# Fitting a nanobody to a bacterial Aha1-like domain

A phenylalanine near the target's C-terminus offers its ring to several loops of a nanobody. The target is a bacterial Activator of Hsp90 ATPase homologue 1/2-like C-terminal domain-containing protein.

Target sequence: MATLNNNFAKAEMLIRKPVSEVFQAFIDPEVTRKFWFTKGSEKLEQGKSAVWTWEMYGFSLTVLTKIIEKNKRIIIEWGNKGEETIVEWIFTSLNEKETFVSITNSNFQGEIDKIITEVRNSTEGFTLVLAGAKAYLEHQIQLNLVLDRFPKGLS

Starting nanobody: EVQLVESGGGVVQPGGSLRLSCAASGFFQKFSPQEWVRQAPGKGPEWVSSIMPPRDKTLYADSVKGRFTISRDNSKNTLYLQMNSLRPEDTALYYCARGSPGGLIGAGGSSSYSSQGTLVTVSS

That ring, target Phe150, shares the site with the target's aromatic Trp54, Tyr57 and Phe59 and a charged helix running through Lys114 and Arg120. Every structure and effect on binding here comes from computation, not experiment. Each step makes replacements in the template, the best binder so far.

## Step 1

Binder Phe28 touches target Tyr57 and Gly58, Phe31 touches target Tyr57 and Phe150, and Ser100 meets target Phe59. Does F28P/F31Y/S100P gain or lose affinity?

It gains predicted affinity and becomes the template. Tyr31 keeps its packing and adds a hydrogen bond to the backbone of target Pro151. The prolines may stiffen their loops, but no replacement can be credited alone.

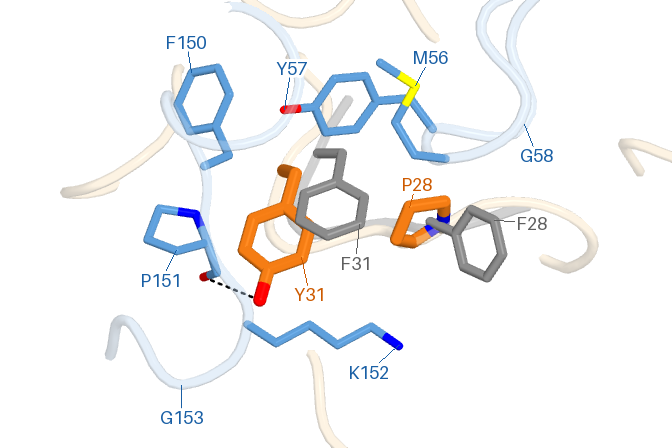
F31Y and F28P, old side chains gray and new orange, near target Tyr57, Phe150 and Pro151 in blue. These views use one predicted model apiece and draw its polar contacts as dashes; a bond that most other predictions lack is treated as absent in the text.

## Step 2

Binder Gly106, Gly108 and Tyr113 only graze the target, while Ser111 has a backbone hydrogen bond with target Asn80. Is G106R/G108Q/S111M/Y113T likely to make the binder stickier?

No, likely less sticky. Arg106 forms a salt bridge with target Glu118, which Gln108 also touches, but Leu104 leaves target Tyr57. Larger residues may distort this glycine-rich loop.

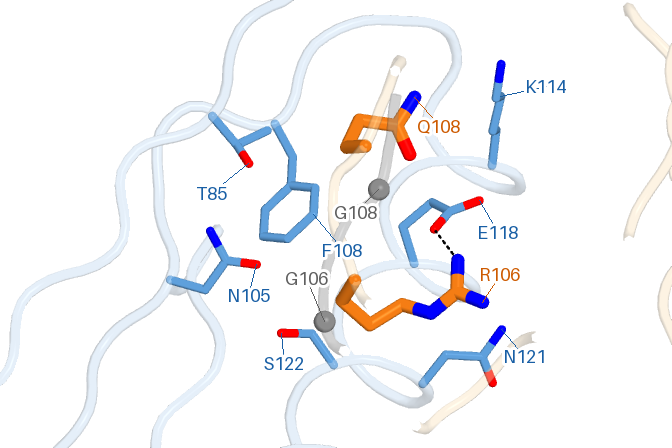
G106R and G108Q near target Asn105 and Glu118.

## Step 3

Binder Leu104 lies against target Tyr57, Val146, Arg149 and Phe150. Would you expect L104Y to destabilise the complex?

Yes, it is likely destabilised. Tyrosine trades target Arg149 for Trp54, and binder Gly109 loses a hydrogen bond to target Asn80, suggesting that the ring displaces the loop.

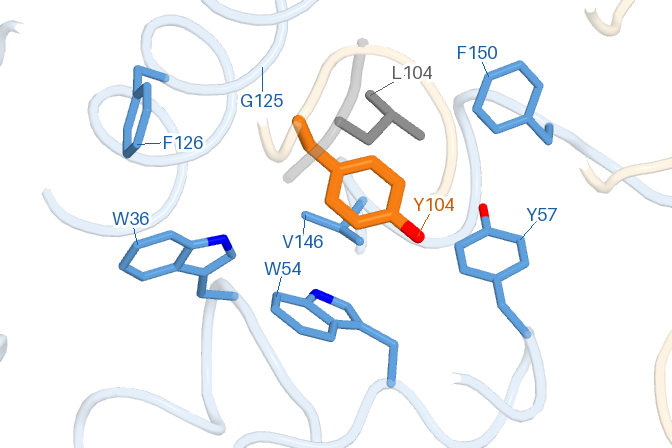
L104Y among target Trp54, Tyr57, Val146 and Phe150.

## Step 4

Binder Pro54 rests on target Phe150 and Leu154. How does P54R change affinity?

It probably leaves predicted affinity about unchanged, so the template stays. Arginine retains only the Leu154 contact, suggesting that this position need not touch Phe150.

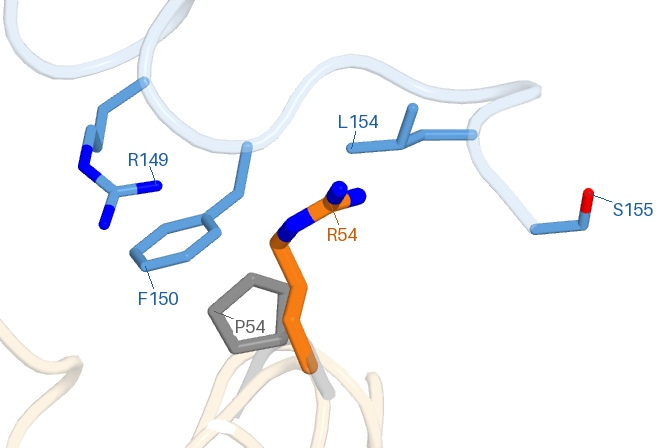
P54R beside target Phe150 and Leu154.

## Step 5

Binder Pro101 contacts target Tyr57 and Phe59, Gly103 pairs backbones with target Gly125, and Gly106 skims target Trp78. Is binding diminished by P101K/G103Q/G106F?

Yes, predicted binding is greatly diminished. The binder cannot be placed reliably, so crowding in the loop is only a guess.

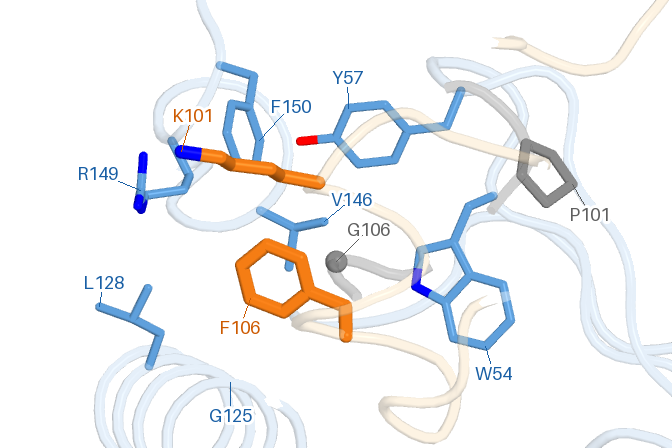
G106F and P101K, with the old binder overlaid on the new pose, near target Trp54, Tyr57 and Phe150.

## Step 6

Binder Ile105 sits against target Trp54 and Phe59, and Gly109 hydrogen-bonds with target Asn80; binder Phe27 and Gly108 make marginal contact. Does F27K/I105M/G108S/G109E gain or lose affinity?

It loses much of its predicted affinity. Met105 keeps the same partners and Ser108 bonds to target Glu118, but Glu109 abandons Asn80. That loss, with reduced packing on target Tyr57, may contribute.

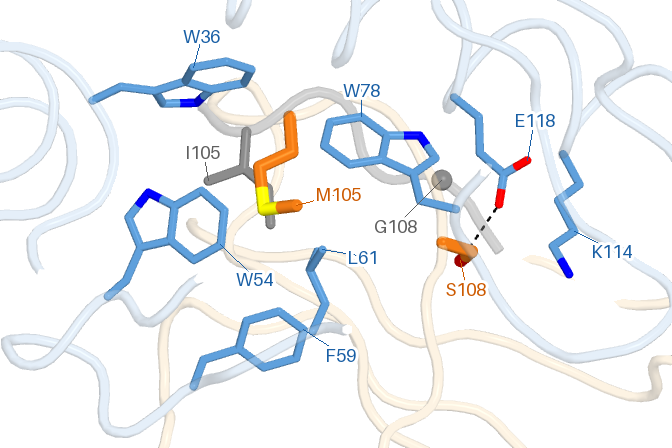
I105M and G108S near target Trp54, Phe59 and Glu118.

## Step 7

Binder Gly99 scarcely reaches target Phe59. Is G99A likely to make the binder stickier?

No, it is expected to be less sticky. Alanine adds no packing, and binder Gly109 loses its hydrogen bonds with target Asn80. The loop may need glycine's backbone freedom here.

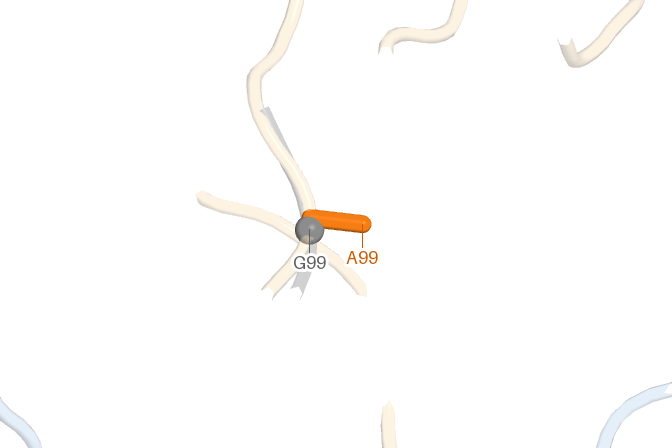
G99A, with no target residue close enough to draw.

## Step 8

Binder Lys30 contacts target Leu154 and Ser155, while binder Gly102 and Ser110 merely brush the surface. Would you expect K30E/G102P/S110Y to destabilise the complex?

No, the modelled complex is stabilised, and this becomes the template. Pro102 settles against target Asn121 and Phe150, and Tyr110 makes a backbone hydrogen bond with target Asn80. Together these may outweigh the contacts lost at position 30 and elsewhere.

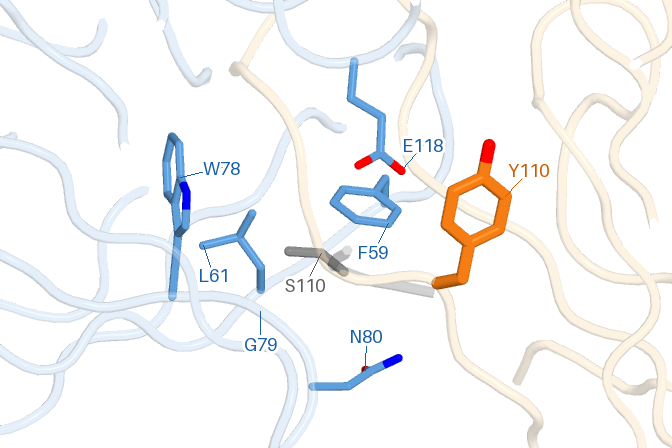
S110Y near target Phe59, Leu61 and Asn80.

## Step 9

Binder Pro102 and Tyr110 hold those new contacts, and Gly103 still bonds to target Gly125. How does P102G/G103F/Y110Q change affinity?

It lowers predicted affinity. Gln110 reaches target Leu61, but the proline's packing and both hydrogen bonds disappear, plausibly explaining the decline.

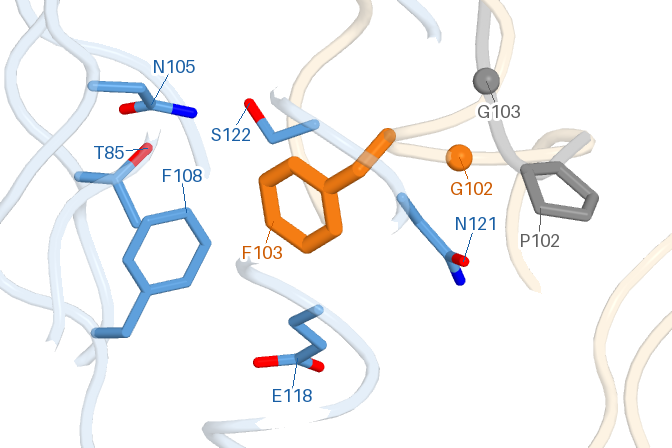
G103F and P102G, with the old binder overlaid on the new pose, near target Glu118 and Asn121.

## Step 10

Binder Arg98 engages target Gly58 and Phe59, Leu104 occupies the patch around target Val146, and Ser111 grazes target Asn80. Is binding diminished by R98Y/L104N/S111Q?

Yes, computed binding is diminished, although Asn104 and Gln111 add hydrogen bonds to the target backbone. Asparagine may suit the greasy patch poorly, and binder Tyr31 loses its bond to target Pro151.

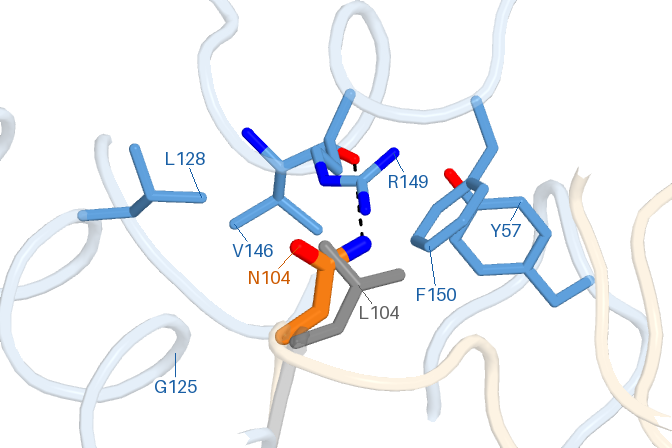
L104N near target Tyr57, Val146 and Phe150.

## Step 11

Binder Leu59 leans on target Thr117. Does L59D gain or lose affinity?

Predicted affinity falls sharply. Aspartate makes no lasting contact, and the salt bridge from binder Glu35 to target Lys114 breaks. Nonpolar packing here may hold the binder against the helix.

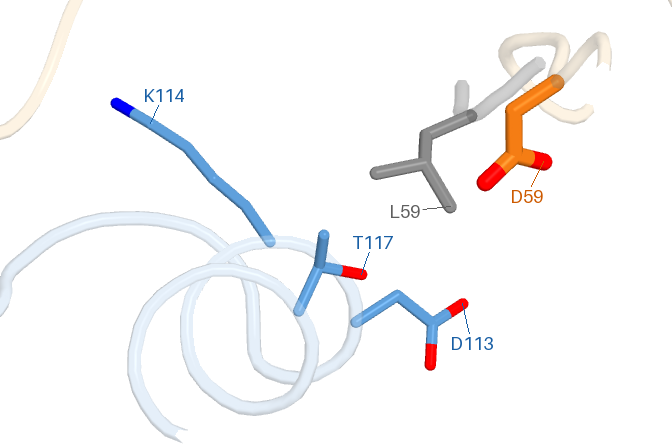
L59D beside target Asp113, Lys114 and Thr117.

## Step 12

Binder Pro28 touches target Tyr57. Is P28F likely to make the binder stickier?

No, it is predicted to be far less sticky. The restored phenylalanine finds no stable partner, and binder Tyr31 loses its bond to target Pro151. Proline probably helps position this loop.

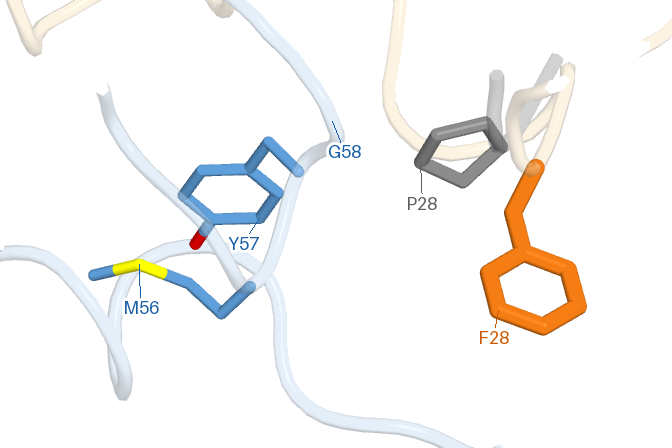
P28F near target Met56, Tyr57 and Gly58.

## Step 13

Binder Arg98 hydrogen-bonds to the backbone of target Gly58 and lies against target Phe59. Would you expect R98M to destabilise the complex?

Yes, the prediction is severe destabilisation. Methionine loses both contacts, presumably because its side chain cannot donate the hydrogen bond.

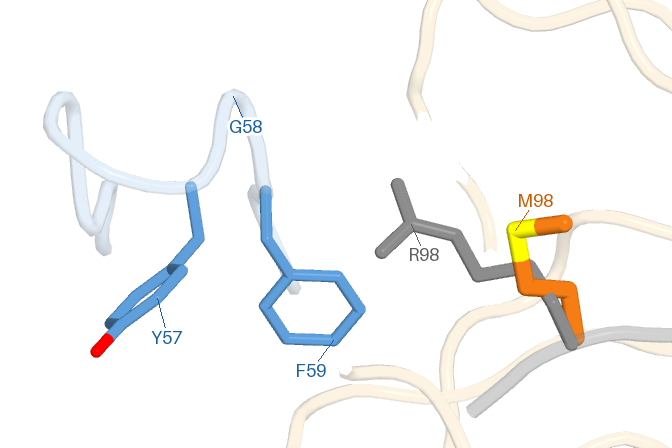
R98M near target Gly58 and Phe59.

## Step 14

Binder Leu59 and, faintly, Met52 touch target Thr117; binder Arg98 and, faintly, Gly99 touch target Phe59. How does M52V/L59F/R98Y/G99P change affinity?

It greatly lowers predicted affinity. No dependable binding arrangement emerges to explain why, though positions 59, 98 and 99 each already appear sensitive.

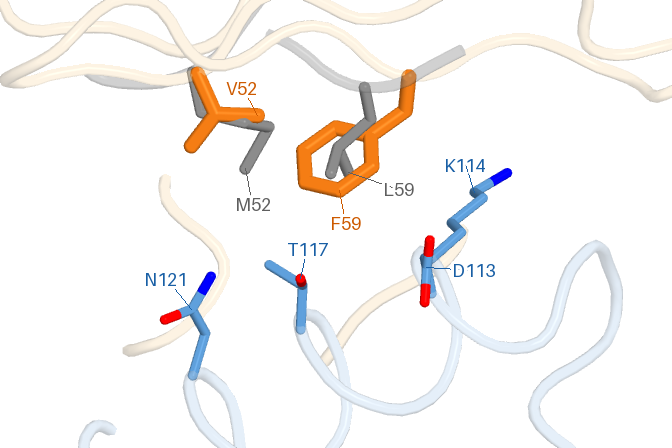
L59F and M52V near target Thr117 and Asn121.

## Step 15

Binder Lys57 sits near the like-charged target Arg120, and Leu104 contacts the target's Val146 patch; binder Gln29 and Gly108 lack steady partners. Is binding diminished by Q29F/K57E/L104V/G108S?

No, predicted binding is enhanced, and this becomes the template. Glu57 removes a likely repulsion, Val104 reaches target Leu128, and Ser108 meets target Glu118, while Phe29 stays unengaged. Their contributions cannot be separated.

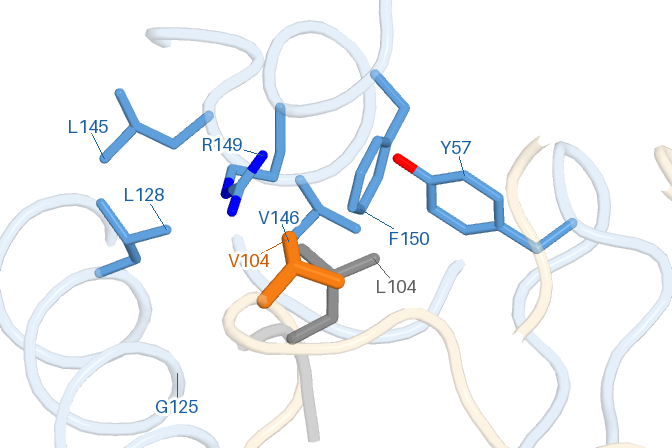
L104V among target Leu128, Val146 and Arg149.

## Step 16

Binder Pro28 meets target Tyr57, Arg98 bonds to target Gly58, and Gly106 makes backbone hydrogen bonds with target Asn105 and Ser122. Does P28Y/R98Y/G106S gain or lose affinity?

It loses predicted affinity. Tyr28 and Ser106 touch more of the target, but the bonds to Gly58 and Asn105 vanish, perhaps costing more than the new contacts repay.

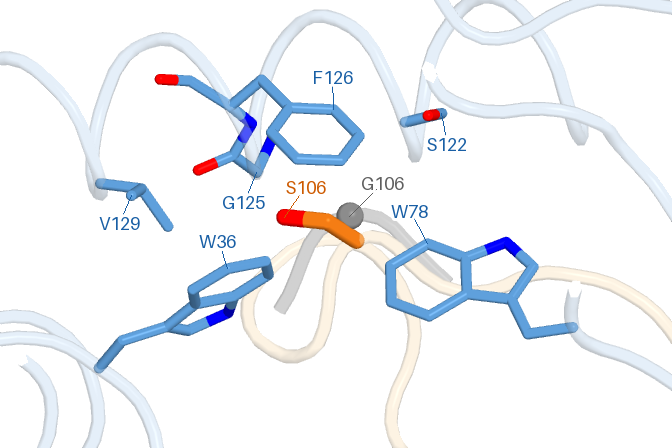
G106S near target Trp78, Ser122, Gly125 and Phe126.

## Step 17

Binder Pro33 has no persistent target contact. Is P33T likely to make the binder stickier?

Yes, it is predicted to be stickier and becomes the template. Threonine also stays off the target, while binder Met52 gains packing against target Thr117. The benefit is probably indirect.

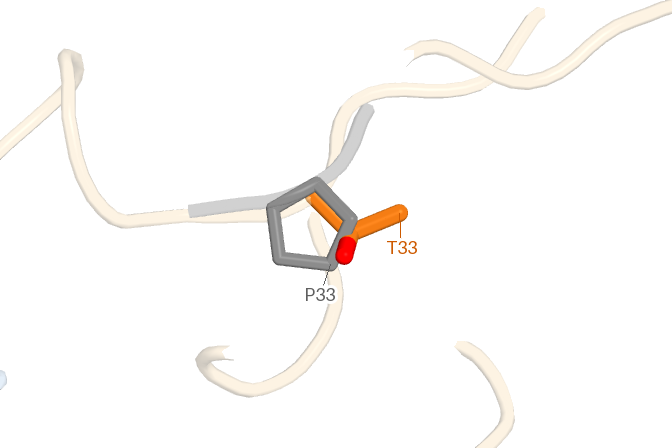
P33T, with no target residue close enough to draw.

## Step 18

Binder Pro53 and Pro54 rest on target Phe150, Pro100 rests on target Phe59, and Gly109 skims target Asn80 and Glu118. Would you expect P53E/P54Y/P100L/G109S to destabilise the complex?

Yes, the modelled complex is strongly destabilised. The prolines' successors keep their partners and Ser109 bonds to Glu118, though binder Pro102 leaves Phe150. Contacts explain little here; lost rigidity may matter.

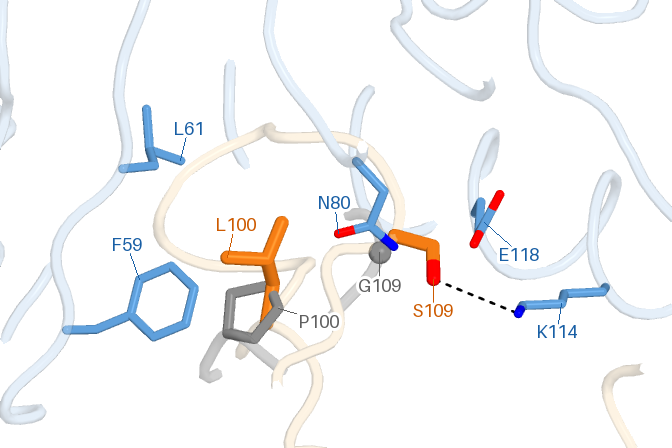
G109S and P100L near target Phe59, Asn80 and Glu118.

## What this target wants

The best design is the template from step 17, predicted to bind far better than the start, with a confidently modelled interface. It carries F28P/Q29F/K30E/F31Y/P33T/K57E/S100P/G102P/L104V/G108S/S110Y.

Final sequence: EVQLVESGGGVVQPGGSLRLSCAASGFPFEYSTQEWVRQAPGKGPEWVSSIMPPRDETLYADSVKGRFTISRDNSKNTLYLQMNSLRPEDTALYYCARGPPPGVIGASGYSSYSSQGTLVTVSS

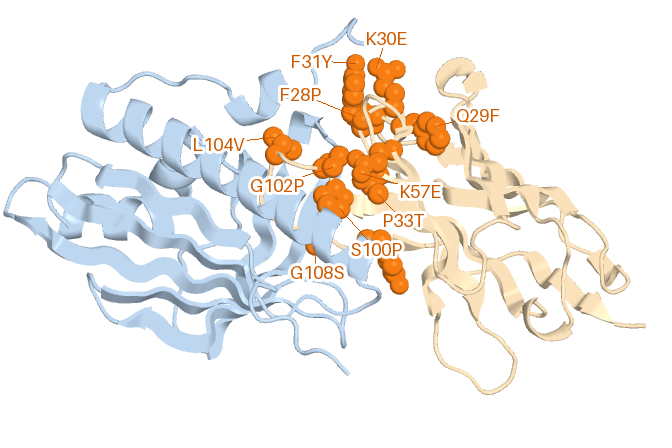
The final complex, target pale blue and binder pale orange, with side chains that differ from the start as orange spheres.

The predictions favor compact side chains against the target's aromatic rings: binder prolines at 28, 53 and 100 through 102, valine or leucine at 104, and Ile105. They also favor hydrogen-bond donors that reach the target backbone, namely binder Tyr31 and Arg98.

Along the charged helix, they favor binder Leu59 on target Thr117, surrounded by complementary charges. In the final model, binder Glu35, Glu57 and Lys65 pair with target Lys114, Arg120 and Asp113, respectively.

They disfavor phenylalanine at binder position 28, aspartate at 59, methionine at 98, alanine at 99 and tyrosine at 104. Binder glycines 103, 106 and 109 also seem best kept, although they are replaced only in combinations. Extra contacts alone do not ensure better predicted binding.